User: The target is a DUF4827 family protein from Bacteroidales: MKKLLLLVTTAALVLGLYSCNEETYAQELKAEQKIIDAFIERQGIHVLESWPTDSVFAENEYVLLESGVYFQLVSKGSGNDTARVKDIIALRYMRYSLTEYADTTSYMQTDYPIEFQYGNYSDENACNAFHEAVSYMKRNNSEARMIVPSKQGFSSDMRPATPYGYDMKIKIKK
The starting design is a 72-residue minibinder: PNPEVERGIQRIARRHGLSDEQLEAMRRFFGAAEGYFSLEIVLRMVEILENATPEQLRMVMRRVEEFAALNQ

A model of the two together, with the target as the first chain:
């Protein structure tokens, strides 16, 4: 009785969210994509529809992943060991806005890298795009560039929908 | 849960950074919901939660956690 009532009222609450803020959020996502597209055009980026077969990217080439992240493998890194779920990733990155007025935040030269656990989506130090990036970067000392739409970024980036670019390097702590 | 529902729950968990305990609570909630609502409605609820604001998800999550804490 009490459990069924909680189920039904929670379902009603969820379904009631359907009409809330949908138009405003759609407008935010549309504006976000325009910012991304303008950045791609300004930077002369050539967007690949699929991963290059030899994993070699020209400096201006990014692949558009199914997640909506634009990704470029800059360096394959070193060694044969690859990141596994639960490994600690030591991350150094530069985050930059994609607008013509670029705000840049650098974590490249801090005393300590930012650390997160690969595959732990509750880790506050990583967004979805960071986990996805590790799956393609794989190795110690690998480097990548990304254009990350808000849906794949940090929760603070989701409203207002704000895209960021990331230049990043990882080390795997075993 | 149905595989499509499970994949949707995983997307919610990744999107919103749910803990393992929160993820399990979601599984219990949607597992029960599959018994009372059509698959179409359940998948719609999943999509709505995936795209919810942090405040909206927090509000729903409190109820989902309360539901999961009630023993079957």
């Amino acid at each position: 009785m009490k459990k069924l009532l909680l189920l039904v009222t929670t379902a009603a609450l969820v379904l009631g969210l359907y009409s809330c803020n949908e138009e405003t959020y759609a407008q935010e996502l549309k504006a976000e994509q325009k910012i991304i597209d303008a950045f791609i055009e300004r930077q002369g980026i050539h967007v690949l529809e699929s991963w290059p077969t030899d994993s070699v990217f020209a400096e201006n080439e990014y692949v558009l992943l199914e997640s909506g992240v634009y990704f470029q493998l800059v360096s394959k890194g070193s060694g044969n060991d690859t990141a596994r779920v639960k490994d600690i990733i030591a991350l150094r990155y530069m985050r930059y806005s994609l607008t013509e007025y670029a705000d840049t935040t650098s974590y490249m030269q801090t005393d300590y890298p930012i650390e997160f656990q690969y595959g732990n989506y509750s880790d506050e130090n990583a967004c979805n795009a960071f986990h996805e990036a590790v799956s393609y970067m794989k190795r110690n000392n690998s480097e990548a560039r990304m254009i990350v739409p808000s849906k794949q970024g940090f929760s603070s980036d989701m409203r207002p929908a704000t895209p960021y670019g990331y230049d990043m390097k990882i080390k795997i702590k075993k | 849960p149905n595989p499509e529902v499970e994949r949707g729950i995983q997307r919610i968990a990744r999107r919103h950074g749910l803990s393992d305990e929160q993820l399990e609570a979601m599984r219990r909630f949607f597992g029960a919901a599959e018994g009372y609502f059509s698959l179409e409605i359940v998948l719609r609820m999943v999509e709505i939660l995936e795209n919810a604001t942090p405040e909206q998800l927090r509000m729903v999550m409190r109820r989902v956690e309360e539901f999961a804490a009630l023993n079957q």
How does it sit?

Expert: Its second, third and fourth helices lie against the target's hydrophobic N-terminal helix. Binder F29, A32 and Y36 meet target L7, while binder M45, I48, L49 and V60 surround target V14. Off to the side, binder R14 and R15 reach target Y121 and K151. Nothing here was made or measured; all structures and binding effects are predictions. Each mutant is compared with the template, the best design so far, and replaces it only by improving on it.

User: Should Q56->S be avoided?

Expert: Not necessarily; it's predicted to be neutral. Serine keeps glutamine's contact with target L17 and adds a hydrogen bond to target E22. Binder R15 loses its bond to the target K151 backbone, perhaps cancelling the gain. The template keeps Q56.

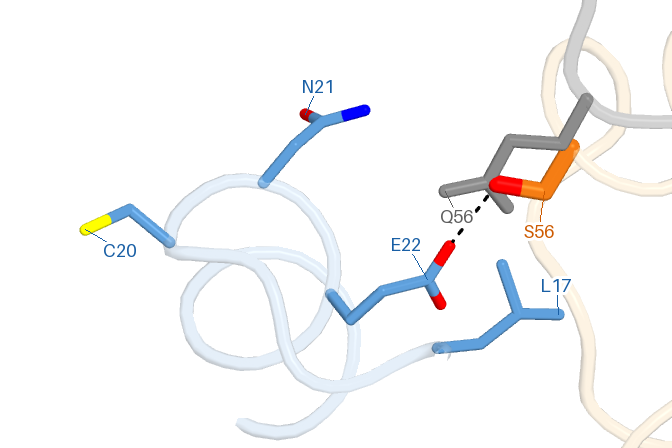
Q56->S near target L17 and E22, with the old side chain gray, the new one orange and target residues blue. Each close-up shows one of several predicted models, with close polar atoms joined by dashes; the text follows the consensus of the predictions, so the two can differ.

User: What's the binding outcome of T53->S?

Expert: No meaningful shift is predicted. Loop residue T53 rests against target R159. Serine removes only a methyl group, but this mutant's placement is uncertain, so its contacts can't be read.

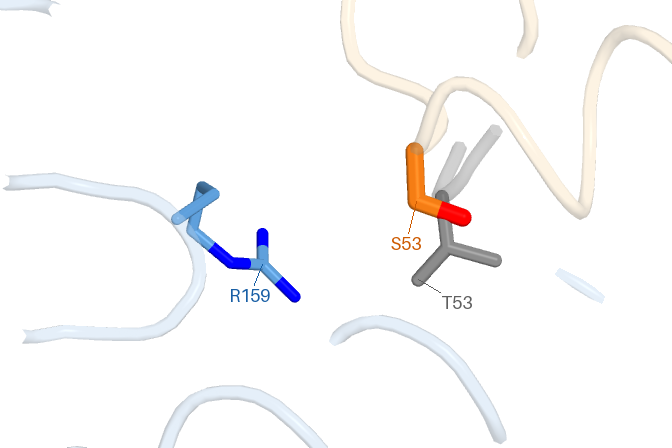
T53->S beside target R159.

User: Statement: H16->F + Q56->S + F67->K + N71->D would impair recognition of the target. True?

Expert: Not true; predicted recognition improves, and this becomes the template. Binder S56 bonds to target E22. Binder K67 keeps phenylalanine's contacts with target L6 and L7 but leaves target K3. Positions 16 and 71 only graze target M158 and K3, respectively, before and after. Aspartate may suit that lysine's charge, but no single substitution can take the credit.

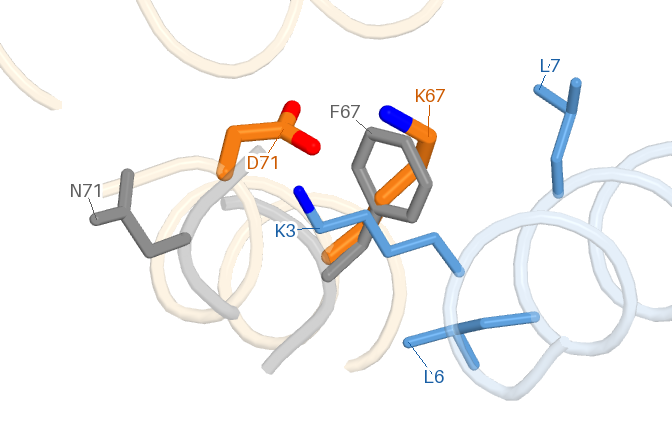
F67->K and N71->D with target K3, L6 and L7.

User: Should N51->Y be avoided?

Expert: Yes, predicted binding drops. N51, in binder helix 3, hydrogen-bonds to target K151. The mutant has no reliable placement, but a bulky ring plausibly can't reproduce that short polar contact.

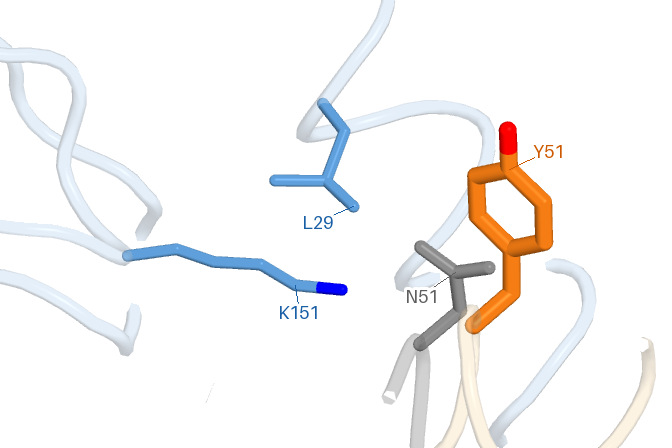
N51->Y near target L29 and K151.

User: What does R15->K do to binding?

Expert: A reduction is predicted. In the template, R15 hydrogen-bonds to target Y25 and lies against target K151 despite their like charges. Lysine probably keeps the repulsion without arginine's reach and bonding geometry, though its position is unresolved.

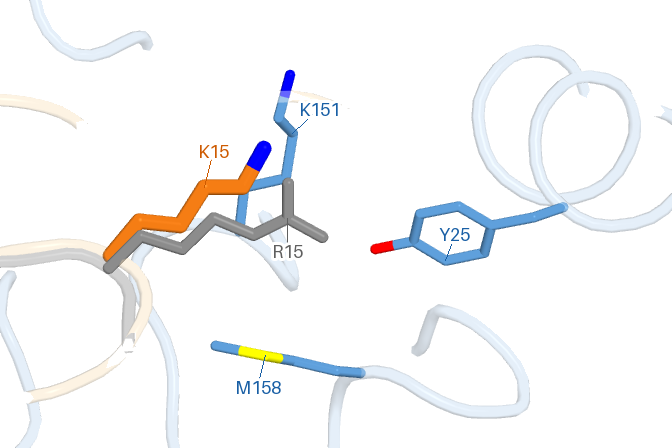
R15->K overlaid on the template's pose, with target Y25, K151 and M158.

User: Statement: P54->W would impair recognition. True?

Expert: True, recognition is expected to suffer. P54 begins binder helix 4, against target M158 and R159. Tryptophan may crowd them or forfeit proline's rigidity; the model is too uncertain to say which.

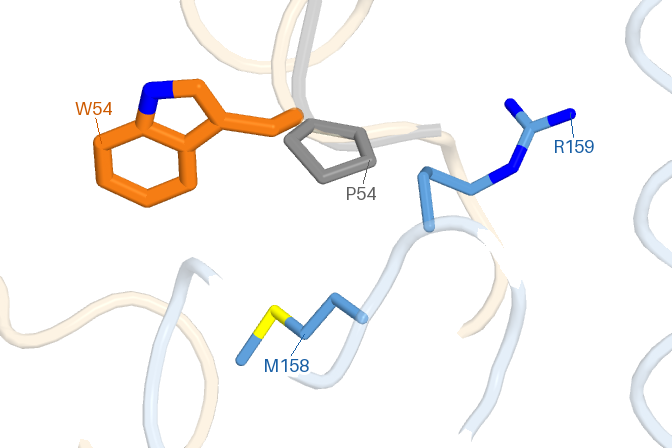
P54->W overlaid on the template's pose, with target M158 and R159.

User: Should L49->N + A52->I + R63->Y + L70->V be avoided?

Expert: Yes, predicted binding drops sharply, with no dependable pose. Binder L49 covers target V14, R63 hydrogen-bonds to target T9 and T10, and L70 meets target K2 and K3. Binder A52 skims target L17, E22 and Y25. Polar asparagine beside valine and the loss of arginine are both plausible costs, but they can't be separated.

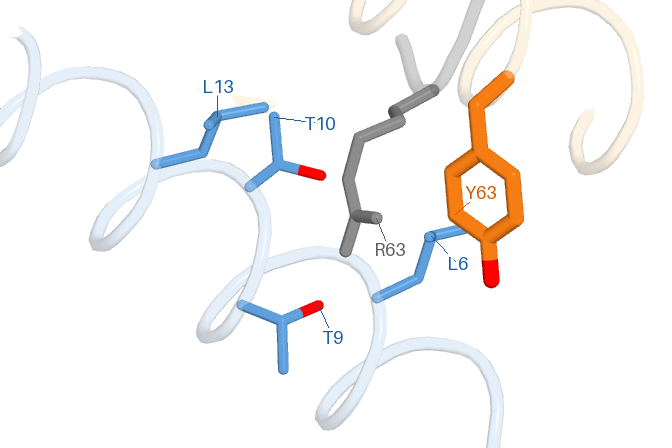
R63->Y overlaid on the template's pose, with target L6, T9, T10 and L13.

User: What's the binding outcome of S56->Q?

Expert: A predicted reduction. Restoring glutamine leaves the pose in doubt and probably sacrifices serine's hydrogen bond to target E22. Serine was neutral in the starting design, so its value seems to depend on the accompanying substitutions.

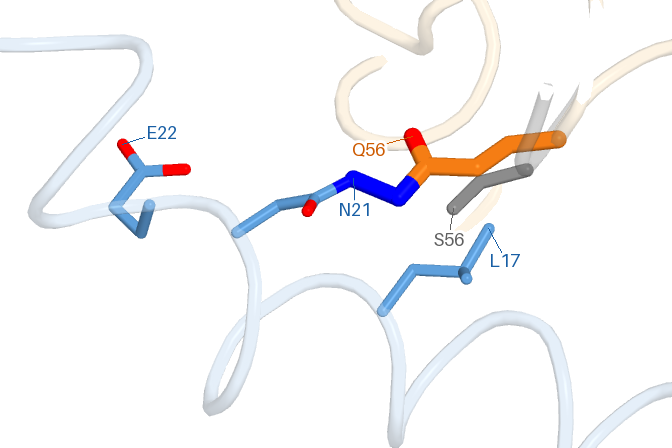
S56->Q near target L17, N21 and E22.

User: Statement: R14->I would impair recognition. True?

Expert: True, according to the prediction. R14, in binder helix 1, leans on target Y121. Arginine's flat, charged tip suits aromatic rings, and short, branched isoleucine probably can't match it, though its contacts are unknown.

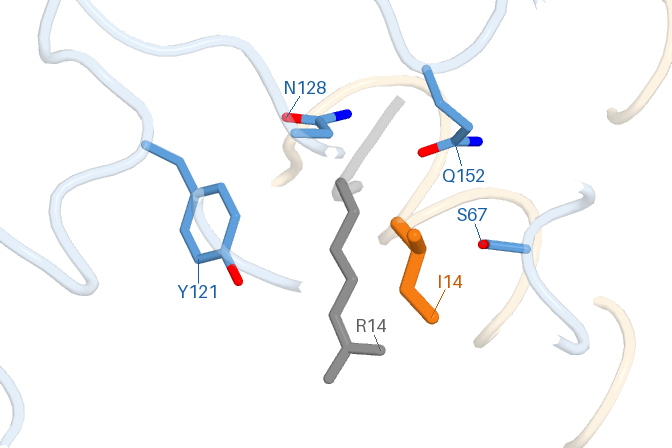
R14->I with target S67, Y121, N128 and Q152.

User: Should V60->E be avoided?

Expert: Yes, predicted binding falls steeply. Binder V60 nestles against target L13 and V14. No trustworthy complex emerges, likely because burying a carboxylate among hydrophobic side chains strips its water without offering a partner.

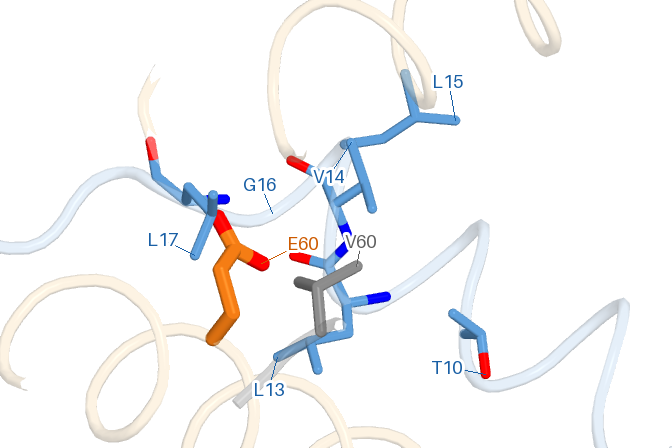
V60->E overlaid on the template's pose, with target T10, L13, V14 and L17.

User: How does binding respond to R14->V + R15->Q + I41->L + M59->A?

Expert: It's predicted to weaken, and the placement becomes unclear. The mutant gives up both arginines facing target Y121, Y25 and K151, and shortens the methionine covering target L13. Binder I41 only brushes target L15. The loss fits the earlier single arginine substitutions, but can't be pinned on one position.

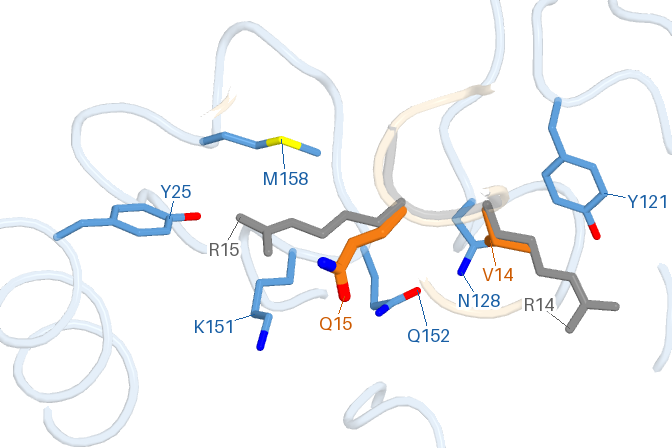
R14->V and R15->Q overlaid on the template's pose, with target Y25, Y121 and K151.

User: Statement: G17->A would impair recognition. True?

Expert: True, modelled recognition is poorer. The backbone of binder G17, in the loop after helix 1, hydrogen-bonds to target S122. Alanine could make that bond too, so the cost may lie in a turn that needs glycine's flexibility. The mutant's geometry is uncertain.

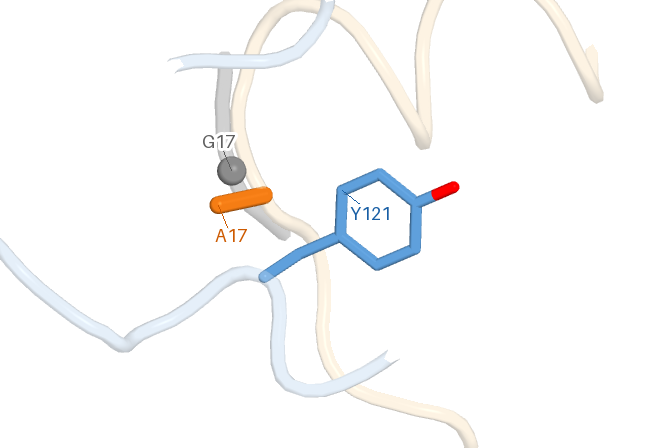
G17->A near target Y121.

User: Should E50->Y be avoided?

Expert: Yes, binding is expected to drop. E50, in binder helix 3, has only glancing contact with target K151, and the mutant can't be placed reliably. Contacts explain little here, though losing a negative charge near that lysine could matter.

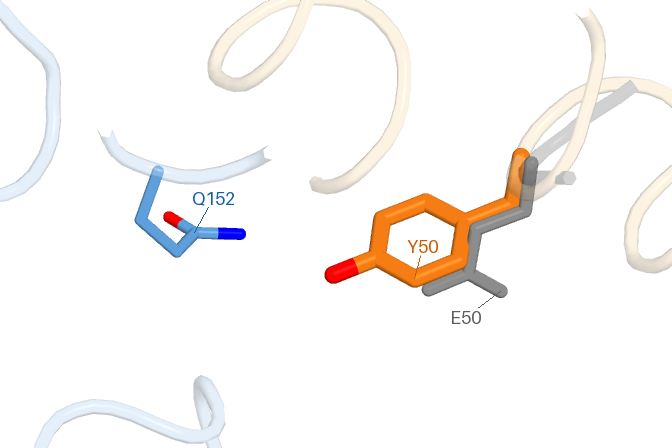
E50->Y near target Q152.

User: What's the binding outcome of R15->F + Y36->L + L49->F + L70->F?

Expert: A large predicted reduction, without a settled pose. Phenylalanine can't make binder R15's hydrogen bond to target Y25. The other substitutions reshape side chains facing target L4 and L7 (position 36), V14 (49), and K2 and K3 (70). The new rings may crowd the interface, but the blame can't be divided.

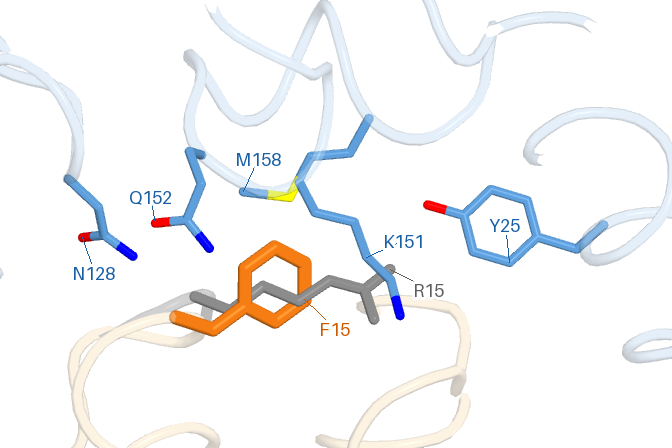
R15->F with target Y25, K151 and M158.

User: Statement: Y36->E would impair recognition. True?

Expert: Not true; predicted recognition improves greatly, making this the template. Glutamate, in binder helix 2, touches target L4 and L7 just as tyrosine does, so local contacts don't explain the gain. Elsewhere, binder F37 reaches target V8, R63 reaches target L13, and T53 gains a backbone hydrogen bond with target E22. The bonds from binder G17 to target S122 and binder R63 to target T9 disappear. The binder may be settling into a better overall fit.

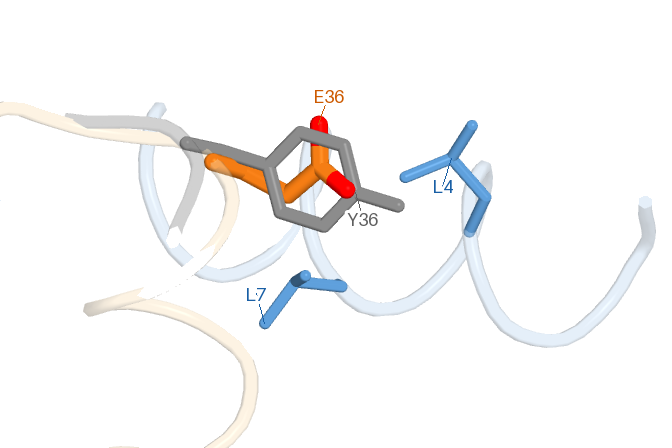
Y36->E beside target L4 and L7.

User: Should R15->T + E36->I + I48->K + A52->I be avoided?

Expert: Yes, predicted binding drops heavily and the pose is lost. Binder I48 sits among target V14, L15, L17 and Y18, a poor setting for lysine's charge. But the mutant also removes R15 and E36, both favored by single substitutions, and enlarges A52 near target E22, so several causes are possible.

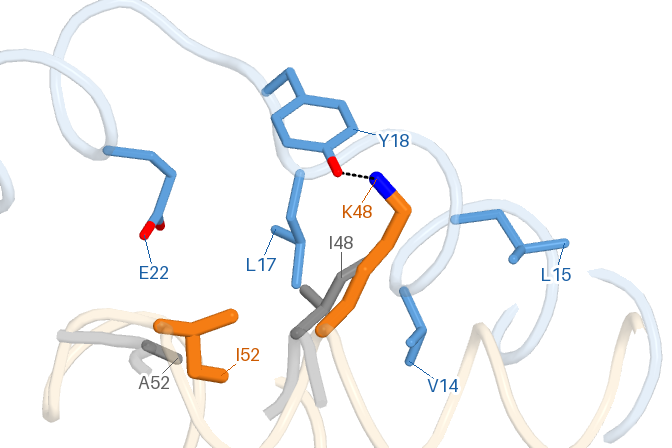
I48->K and A52->I with target V14, L15, L17, Y18 and E22.

User: What's the binding outcome of T53->S in this template?

Expert: A predicted improvement, giving a new template. Serine keeps threonine's side-chain and backbone hydrogen bonds with target E22 and its contact with target Y25. Binder P54 now meets target Y25 too, and binder E55 forms a salt bridge with target R159. Dropping the methyl may let the loop sit closer. The same substitution was neutral in the starting design, so context matters.

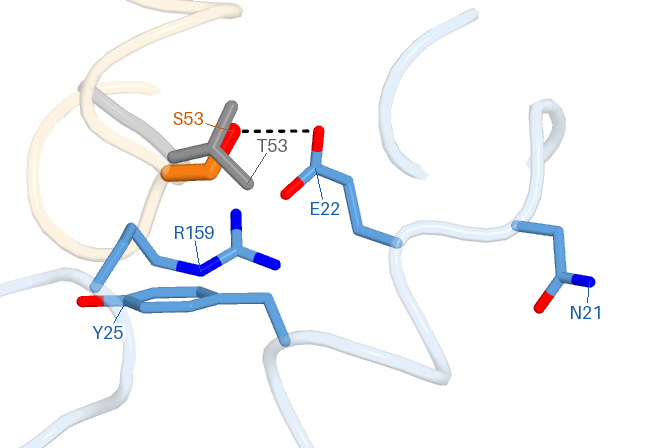
T53->S with target E22, Y25 and R159.

User: Statement: N51->D would impair recognition. True?

Expert: Not true; predicted recognition holds steady. The hydrogen bond to target K151 becomes a salt bridge, whose attraction may be offset by the cost of shedding water. The template keeps N51.

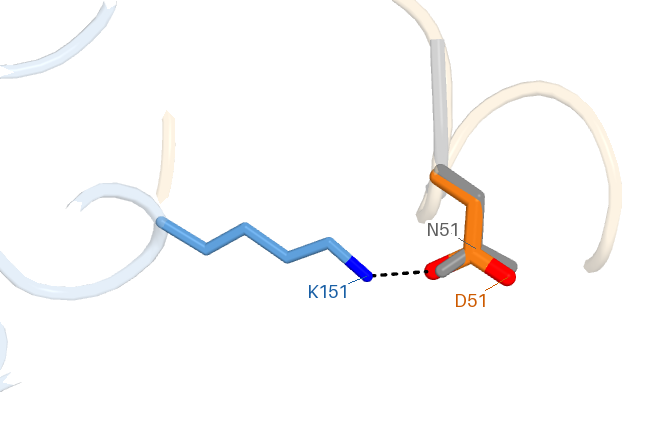
N51->D beside target K151.

User: Which design is best overall?

Expert: The one carrying H16->F + Y36->E + T53->S + Q56->S + F67->K + N71->D, which has a confidently modelled interface and is predicted to bind far better than the start: PNPEVERGIQRIARRFGLSDEQLEAMRRFFGAAEGEFSLEIVLRMVEILENASPESLRMVMRRVEEKAALDQ

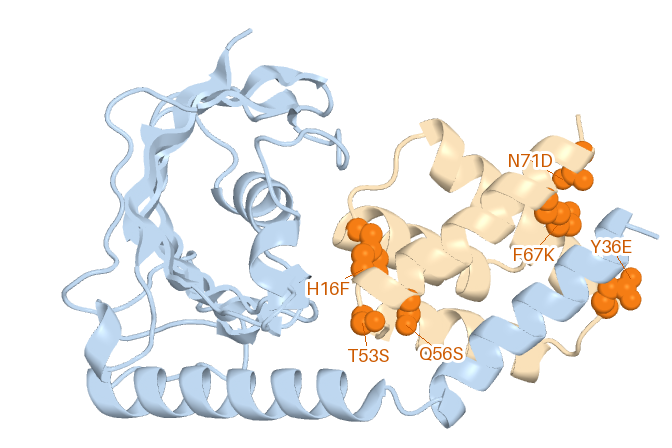
The final complex, with the target pale blue, the binder pale orange and the substituted side chains as orange spheres.

User: What does this target want from a binder?

Expert: The predictions favor a hydrophobic face along the target's N-terminal helix, from L7 to L17, supplied by binder F29, F37, M45, I48, L49 and V60. Charge there is disfavored, most clearly at 60, whereas near the helix's start glutamate at 36 does much better than tyrosine.

Around that core, they favor serines at binder 53 and 56 bonding together with target E22, proline at 54, and glycine at 17. Arginines at 14 and 15 suit target Y121 and Y25, and asparagine or aspartate at 51 suits target K151. Binder E55 and D71 pair with target R159 and K3 in the final model, though neither is tested alone. The predictions argue against replacing those arginines or putting bulky aromatics at 50, 51 or 54.